# Designing a minibinder against bat clusterin

An isoleucine on a helical stretch of bat clusterin was the most distinctive residue of this site, because side chains from both helices of an 82-residue minibinder converged on it. No experiments entered this work: the structures and the effects on binding were all predicted by computation.

Target (clusterin from Chiroptera, possibly only part of the protein): MKTLLLLVGLLVTWENKQVLGDQALSDRELQELSTEGSKYINKEIKNALKEVKQIKSLIEHTNDERKSLLGSLEEAKKQKEDALTDTKETESSACHQVTRP

Starting binder: NKELREFEDFLDENEEFAKRQMKNVDAGRKELKEDDDLSDEDRADYKNYLDRDEALIERAQRTIKAGRKAAKKQRALLAAAQ

A model of the two together, with the target as the first chain:
Amino acid sequence: MKTLLLLVGLLVTWENKQVLGDQALSDRELQELSTEGSKYINKEIKNALKEVKQIKSLIEHTNDERKSLLGSLEEAKKQKEDALTDTKETESSACHQVTRP
Amino acid sequence: NKELREFEDFLDENEEFAKRQMKNVDAGRKELKEDDDLSDEDRADYKNYLDRDEALIERAQRTIKAGRKAAKKQRALLAAAQ
């Protein structure tokens, strides 16, 4: 935690001011600072990737549920309309027709 | 570089998907408003699905925006390291 904050802080302030003397950063230490910053940002990118994929899957699933609801409502609407508008066929004194769900 | 471009392309594709899904929600809300034959219960059920979709789409859009910000930070960090 302290090391990460120090690395980020040094990277951010590099252009303005630099620690000199025996505490000056080596080429290897500068490479590590850049890598740690890139690693943190890459984690944010990976998290966004995962979340977008998960949300897309949830939306597709909900769309399927909504289509199923619409299908059920449309089928019930047709059964109601057929029963009310086709009275001639239903009034043929036949009580044999099985209604479908 | 190449991974960032692929990630940004992925975000572009999913932003387009989100826009299409929002159009579907808007169309569904119009159908709900114009359909006089639905019961109050069926209206509520259909509305709940639309609200759930809209919330998911908005969350996807926020996540895409965060992803674009992360990609921009990565480009800036790489440029500063040169």

That isoleucine was target I59. It met F17 and Q21 from the binder's first helix, and L56 and I57 from its second. Around it lay a long hydrophobic strip, running from target I41 to L73 and bordered by charged residues such as E51, E65 and R66. Each candidate carried a single mutation in the binder and was compared with the best design so far.

Candidate 1. A80L, near the end of the second helix, ranked better than the starting design. The alanine had only grazed target W14, and the leucine made no lasting contact with the target, although binder Q74 gained a hydrogen bond to target N42. The contacts at position 80 therefore did not explain the gain. Leucine suits helices, but so does alanine. A80L was carried forward.

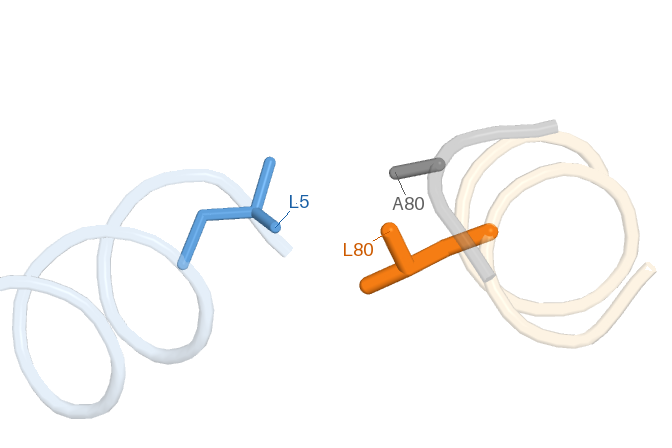
Binder mutation A80L near target L5, with the old side chain in gray, the new one in orange and target residues in blue. Here and below, any dashes link polar atoms that lie close in one sampled model; some don't hold up in repeat predictions, and the text doesn't count them.

Candidate 2. A81L, at the next position, ranked about the same and was not kept. The alanine had brushed target Q31 and S34, whereas the leucine settled against S34. Meanwhile, binder Q74 lost its packing on target S38 and its hydrogen bond to N42. A small polar residue such as serine offers a leucine little to bury, and any benefit may have been offset by those losses.

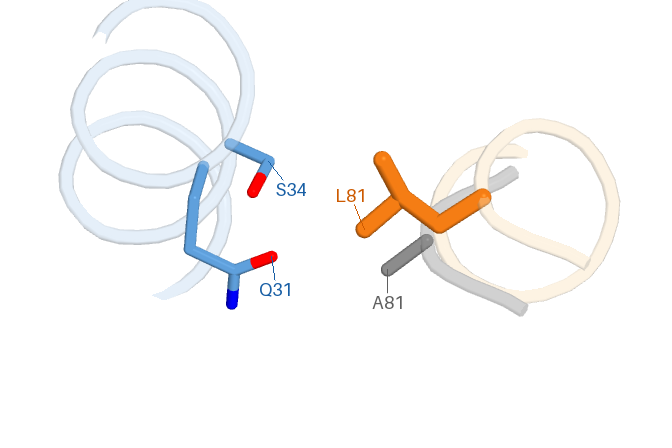
Binder mutation A81L with target Q31 and S34.

Candidate 3. T63L, in the second helix, was predicted to impair binding severely. The threonine had fitted against target A48, E51 and V52, but with leucine the binder could no longer be placed reliably on the target. There were thus no trustworthy new contacts to inspect. Threonine is compact and branches close to the backbone, so a longer side chain may not have suited this space. T63 stayed.

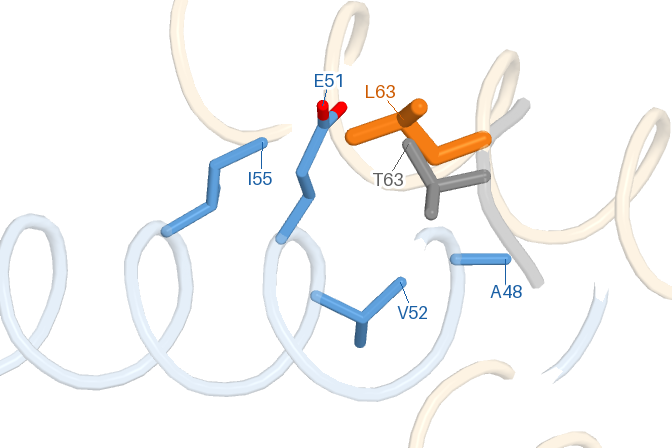
Binder mutation T63L with target A48, E51, V52 and I55.

Candidate 4. L56V ranked far worse and was dropped. The leucine had lain against target I55, L58 and I59, in the middle of the hydrophobic strip, and the valine version gave no dependable model of the complex. Valine is also hydrophobic, but it is shorter and less comfortable in a helix. The position probably depended on leucine's particular reach and shape.

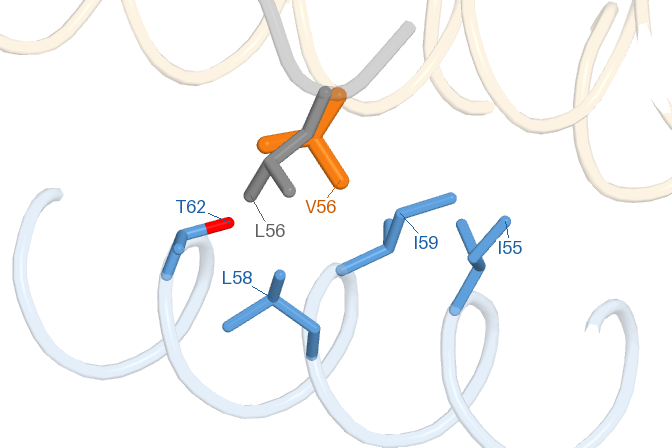
Binder mutation L56V with target I55, L58, I59 and T62.

Candidate 5. With L50F, predicted binding fell sharply. The leucine, in the second helix, had rested on target R66, whose side chain has a nonpolar stem beneath its charged tip. With phenylalanine, the binding arrangement became uncertain. Aromatic rings often pair well with arginine, but a rigid ring may have been hard to accommodate here. The leucine was retained.

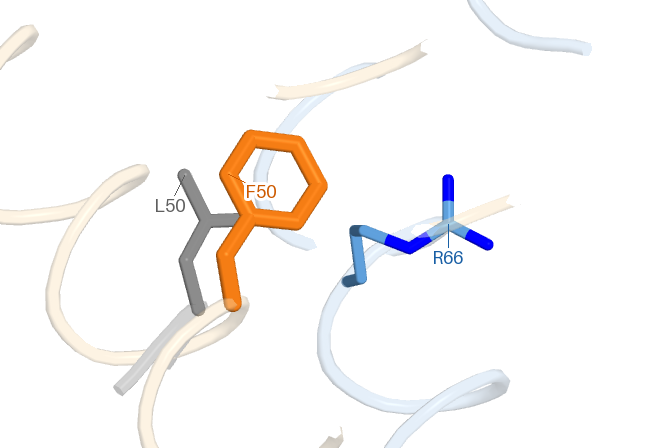
Binder mutation L50F with target R66.

Candidate 6. L50Y also ranked worse, though by less than the phenylalanine version. The tyrosine packed against target R66 just as the leucine had, so the contacts did not reveal the cost. Taken together, the two aromatic substitutions suggested that a smaller, aliphatic side chain fitted this position better. The best design so far still carried only A80L.

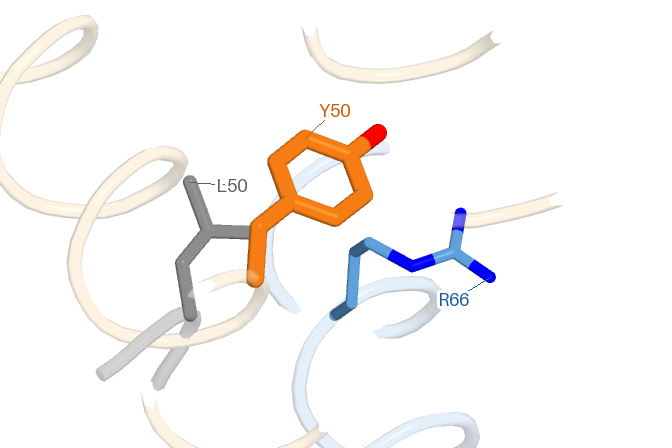
Binder mutation L50Y with target R66.

Candidate 7. K73L, toward the end of the second helix, was predicted to improve binding. The lysine had packed against target I41 and formed a salt bridge with E44. The leucine gave up that bridge and only lightly touched target L11 and I41, but binder L80 now packed against target W14. An exposed salt bridge is often worth little because water competes for both charges, and a nonpolar side chain may have let this end of the helix sit better. K73L joined A80L.

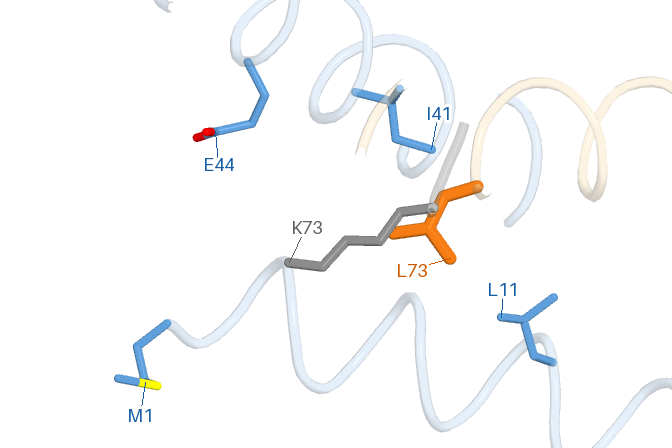
Binder mutation K73L with target M1, L11, I41 and E44.

Candidate 8. Q21P, in the first helix, ranked far worse. The glutamine had both packed against target I59 and hydrogen-bonded to N63, and without it no reliable complex emerged. Proline cannot make that side-chain bond, and it also lacks the backbone hydrogen that a helix needs. Either effect could have been responsible, and this mutation could not separate them. Q21 was kept.

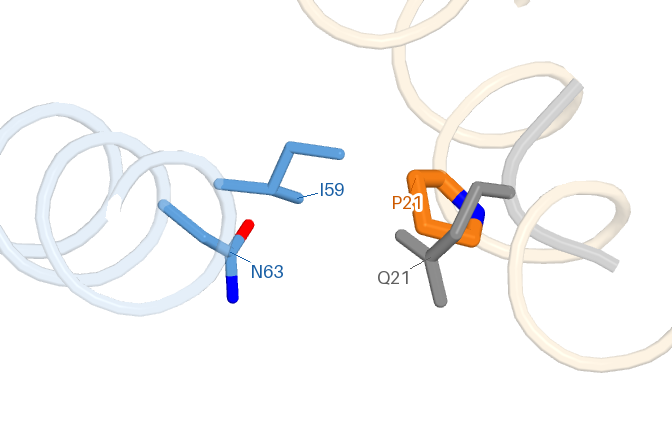
Binder mutation Q21P with target I59 and N63.

Candidate 9. For I57F, the prediction was a large loss of binding. The isoleucine had packed against target I59 from the second helix, while the phenylalanine left the binder's placement in doubt. Since both binder helices crowded around I59, there was probably little room for a ring. The mutation was discarded.

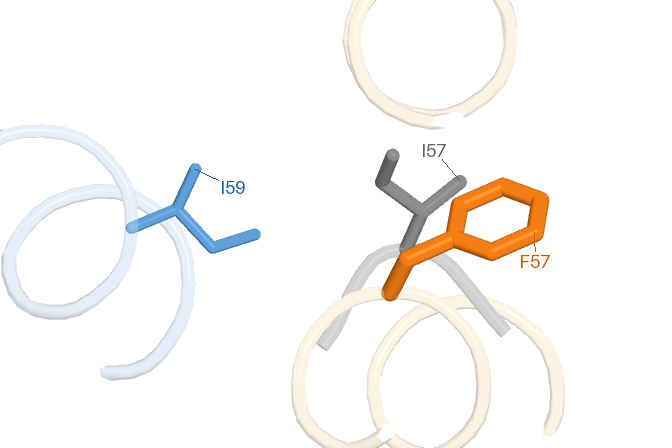
Binder mutation I57F with target I59.

Candidate 10. L77F left the ranking essentially unchanged. The leucine, late in the second helix, had covered target G37 and I41. The phenylalanine kept those contacts, added target L7, L10 and S38, and made a backbone hydrogen bond with S34. Glycine has no side chain, which may have left room for the ring, yet the wider contact brought no predicted benefit. The binder kept L77.

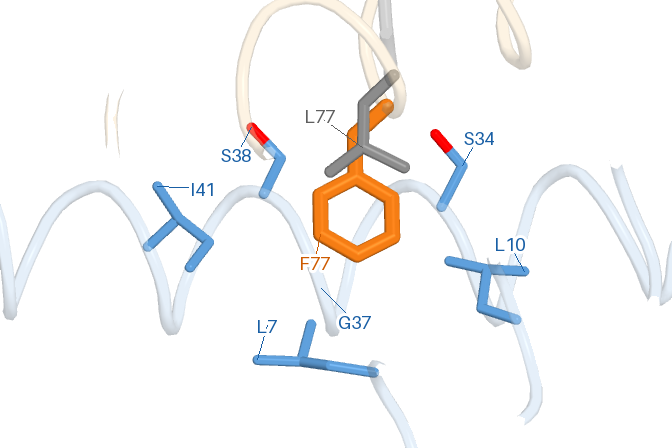
Binder mutation L77F with target L7, L10, S34, G37, S38 and I41.

Candidate 11. N14Q, in the first helix, was predicted to impair binding and was not adopted. Asparagine and glutamine both packed against target V52, so the contacts gave no clear reason. The two share an amide group, and glutamine is longer by one carbon. That extra length and flexibility may have been unhelpful in a close fit.

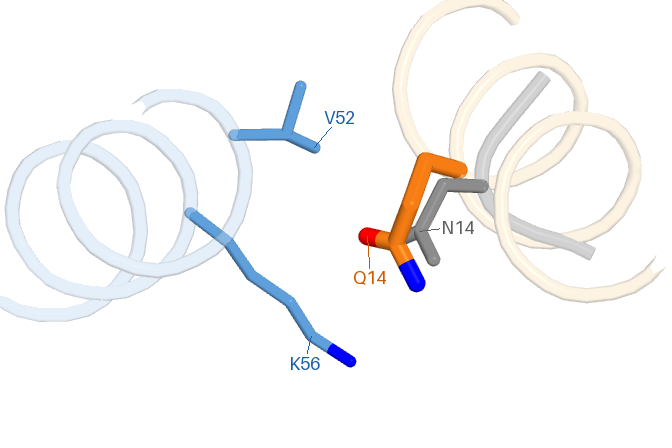
Binder mutation N14Q with target V52 and K56.

Candidate 12. L56W ranked worse than the best design so far. The tryptophan still reached target L58 and I59, but it lost the leucine's contact with I55. Both a smaller and a larger hydrophobic residue had now fared worse here, which suggested that shape mattered more than the amount of nonpolar surface. L56 remained.

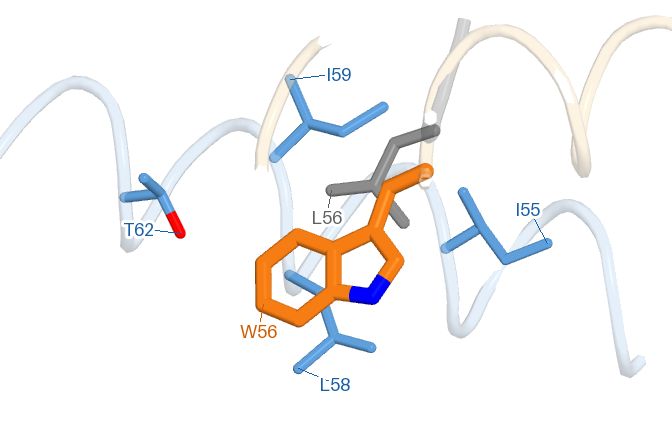
Binder mutation L56W with target I55, L58, I59 and T62.

Candidate 13. D45E, early in the second helix, made no appreciable difference to predicted binding. The aspartate had scarcely reached target L69, while the longer glutamate packed against it. Binder D37, in the loop, also formed a salt bridge with target K77. The mutation preserved the charge and added little nonpolar surface, which may explain why it counted for so little. It was not carried forward.

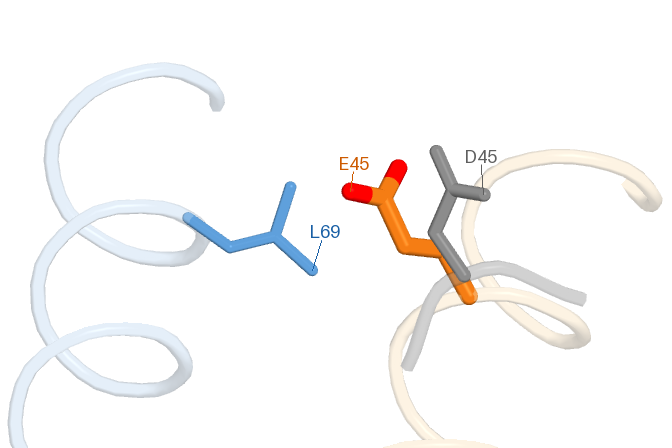
Binder mutation D45E with target L69.

Candidate 14. L73Y ranked level with the best design so far. The binder's leucine had made only glancing contact with target L11 and I41, whereas the tyrosine packed against target L4 and I41. This position seemed to accept either an aliphatic or an aromatic residue, both uncharged, without rewarding the closer packing. The leucine stayed.

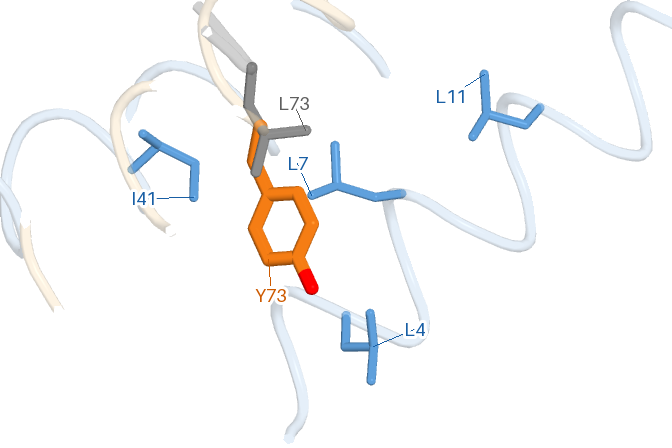
Binder mutation L73Y with target L4, L7, L11 and I41.

Candidate 15. T63N ranked worse. In the current model, the threonine packed against target A48, E51 and V52 and hydrogen-bonded to E51. The asparagine kept only the packing on E51. New contacts elsewhere, a salt bridge from binder D37 to target K77 and packing of binder L77 on target L10, did not compensate. Neither leucine nor asparagine offers threonine's compact pairing of a methyl and a hydroxyl, which probably suited this partly polar spot. T63 was again retained.

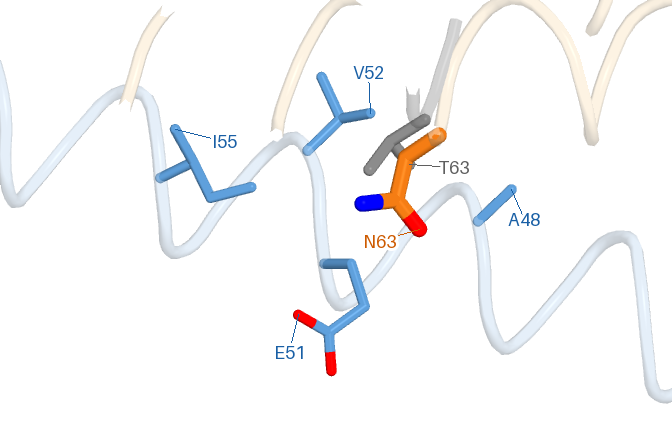
Binder mutation T63N with target A48, E51, V52 and I55.

Candidate 16. A60L, midway along the second helix, ranked better. The alanine had reached only target I55, while the leucine spanned V52 and I55. Binder R52 also gained packing against target T62. The likely explanation was that alanine had left part of the hydrophobic strip uncovered and leucine filled the gap. A60L was carried forward with K73L and A80L.

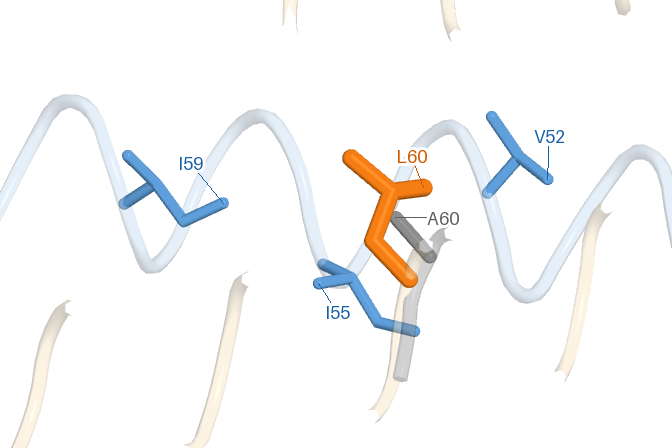
Binder mutation A60L with target V52, I55 and I59.

Candidate 17. Y46L, early in the second helix, was predicted to improve binding. The tyrosine had packed against target R66, L69 and L70, and the leucine kept only L69 and L70. Binder D53 also lost its salt bridge with target R66. The gain thus came despite lost contacts, perhaps because an aliphatic side chain nested more comfortably against the target's leucines than a ring did. Y46L became part of the best design so far.

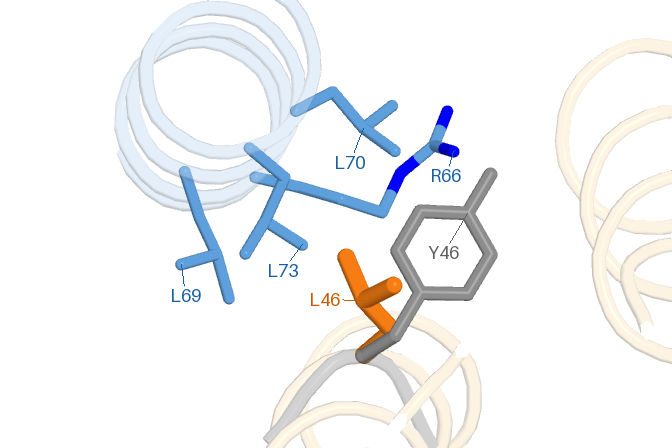
Binder mutation Y46L with target R66, L69, L70 and L73.

Candidate 18. A81L, tried again on this newer background, once more ranked about the same. The leucine packed against target Q31 and S34, which the alanine had only skimmed, while binder I57 lost its contact with target I59. As before, extra bulk against this polar edge brought no net predicted gain, and A81 was kept.

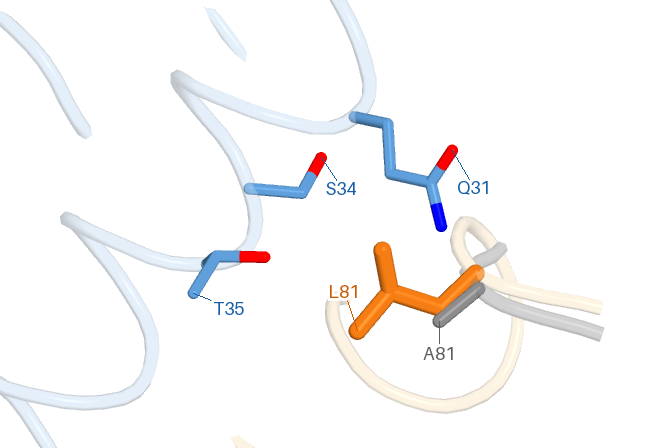
Binder mutation A81L with target Q31, S34 and T35.

The best design overall was candidate 17, which combined Y46L, A60L, K73L and A80L. It ranked far better than the starting design, and its interface was predicted with confidence.

Final binder: NKELREFEDFLDENEEFAKRQMKNVDAGRKELKEDDDLSDEDRADLKNYLDRDEALIERLQRTIKAGRKAAKLQRALLALAQ

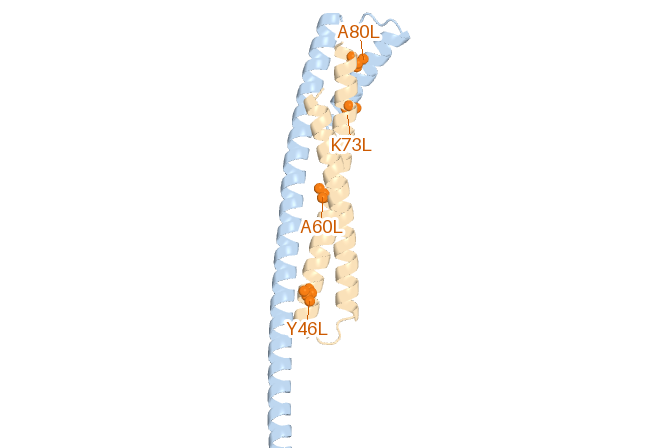
The whole final complex, with the target in pale blue, the binder in pale orange and the side chains that differ from the start as orange spheres.

The predictions favored a binder that covered the target's hydrophobic strip with closely fitting, mostly aliphatic side chains. At the center, binder L56, I57 and L60 lay over target V52, I55, L58 and I59, with the compact T63 beside E51 and V52. The first helix preferred the short N14 against target V52 and kept Q21 against I59 and N63. Binder F7, F10 and F17 supplied aromatic packing from target I45 to I59, although they were never varied. Nor were binder Y49, which lay between target T62 and L69, or binder R52 and R59, which formed salt bridges with target E65 and E51.

Toward one end, the predictions favored leucines at binder positions 46 and 50, facing target L69, L70 and R66. Toward the other, they favored leucine at binder 80, near target W14, and an uncharged residue at binder 73, near target I41. Aromatic rings were tolerated at binder 73 and 77 but added nothing, and neither did a leucine at 81.

The changes to avoid, by these predictions, were aromatic rings at binder 50, 56 and 57, valine at 56, leucine or asparagine at 63, glutamine at 14 and proline at 21. Added contacts often left the ranking unchanged, and some salt bridges proved dispensable, so the fit of each side chain appeared to matter more than how much of the target it touched.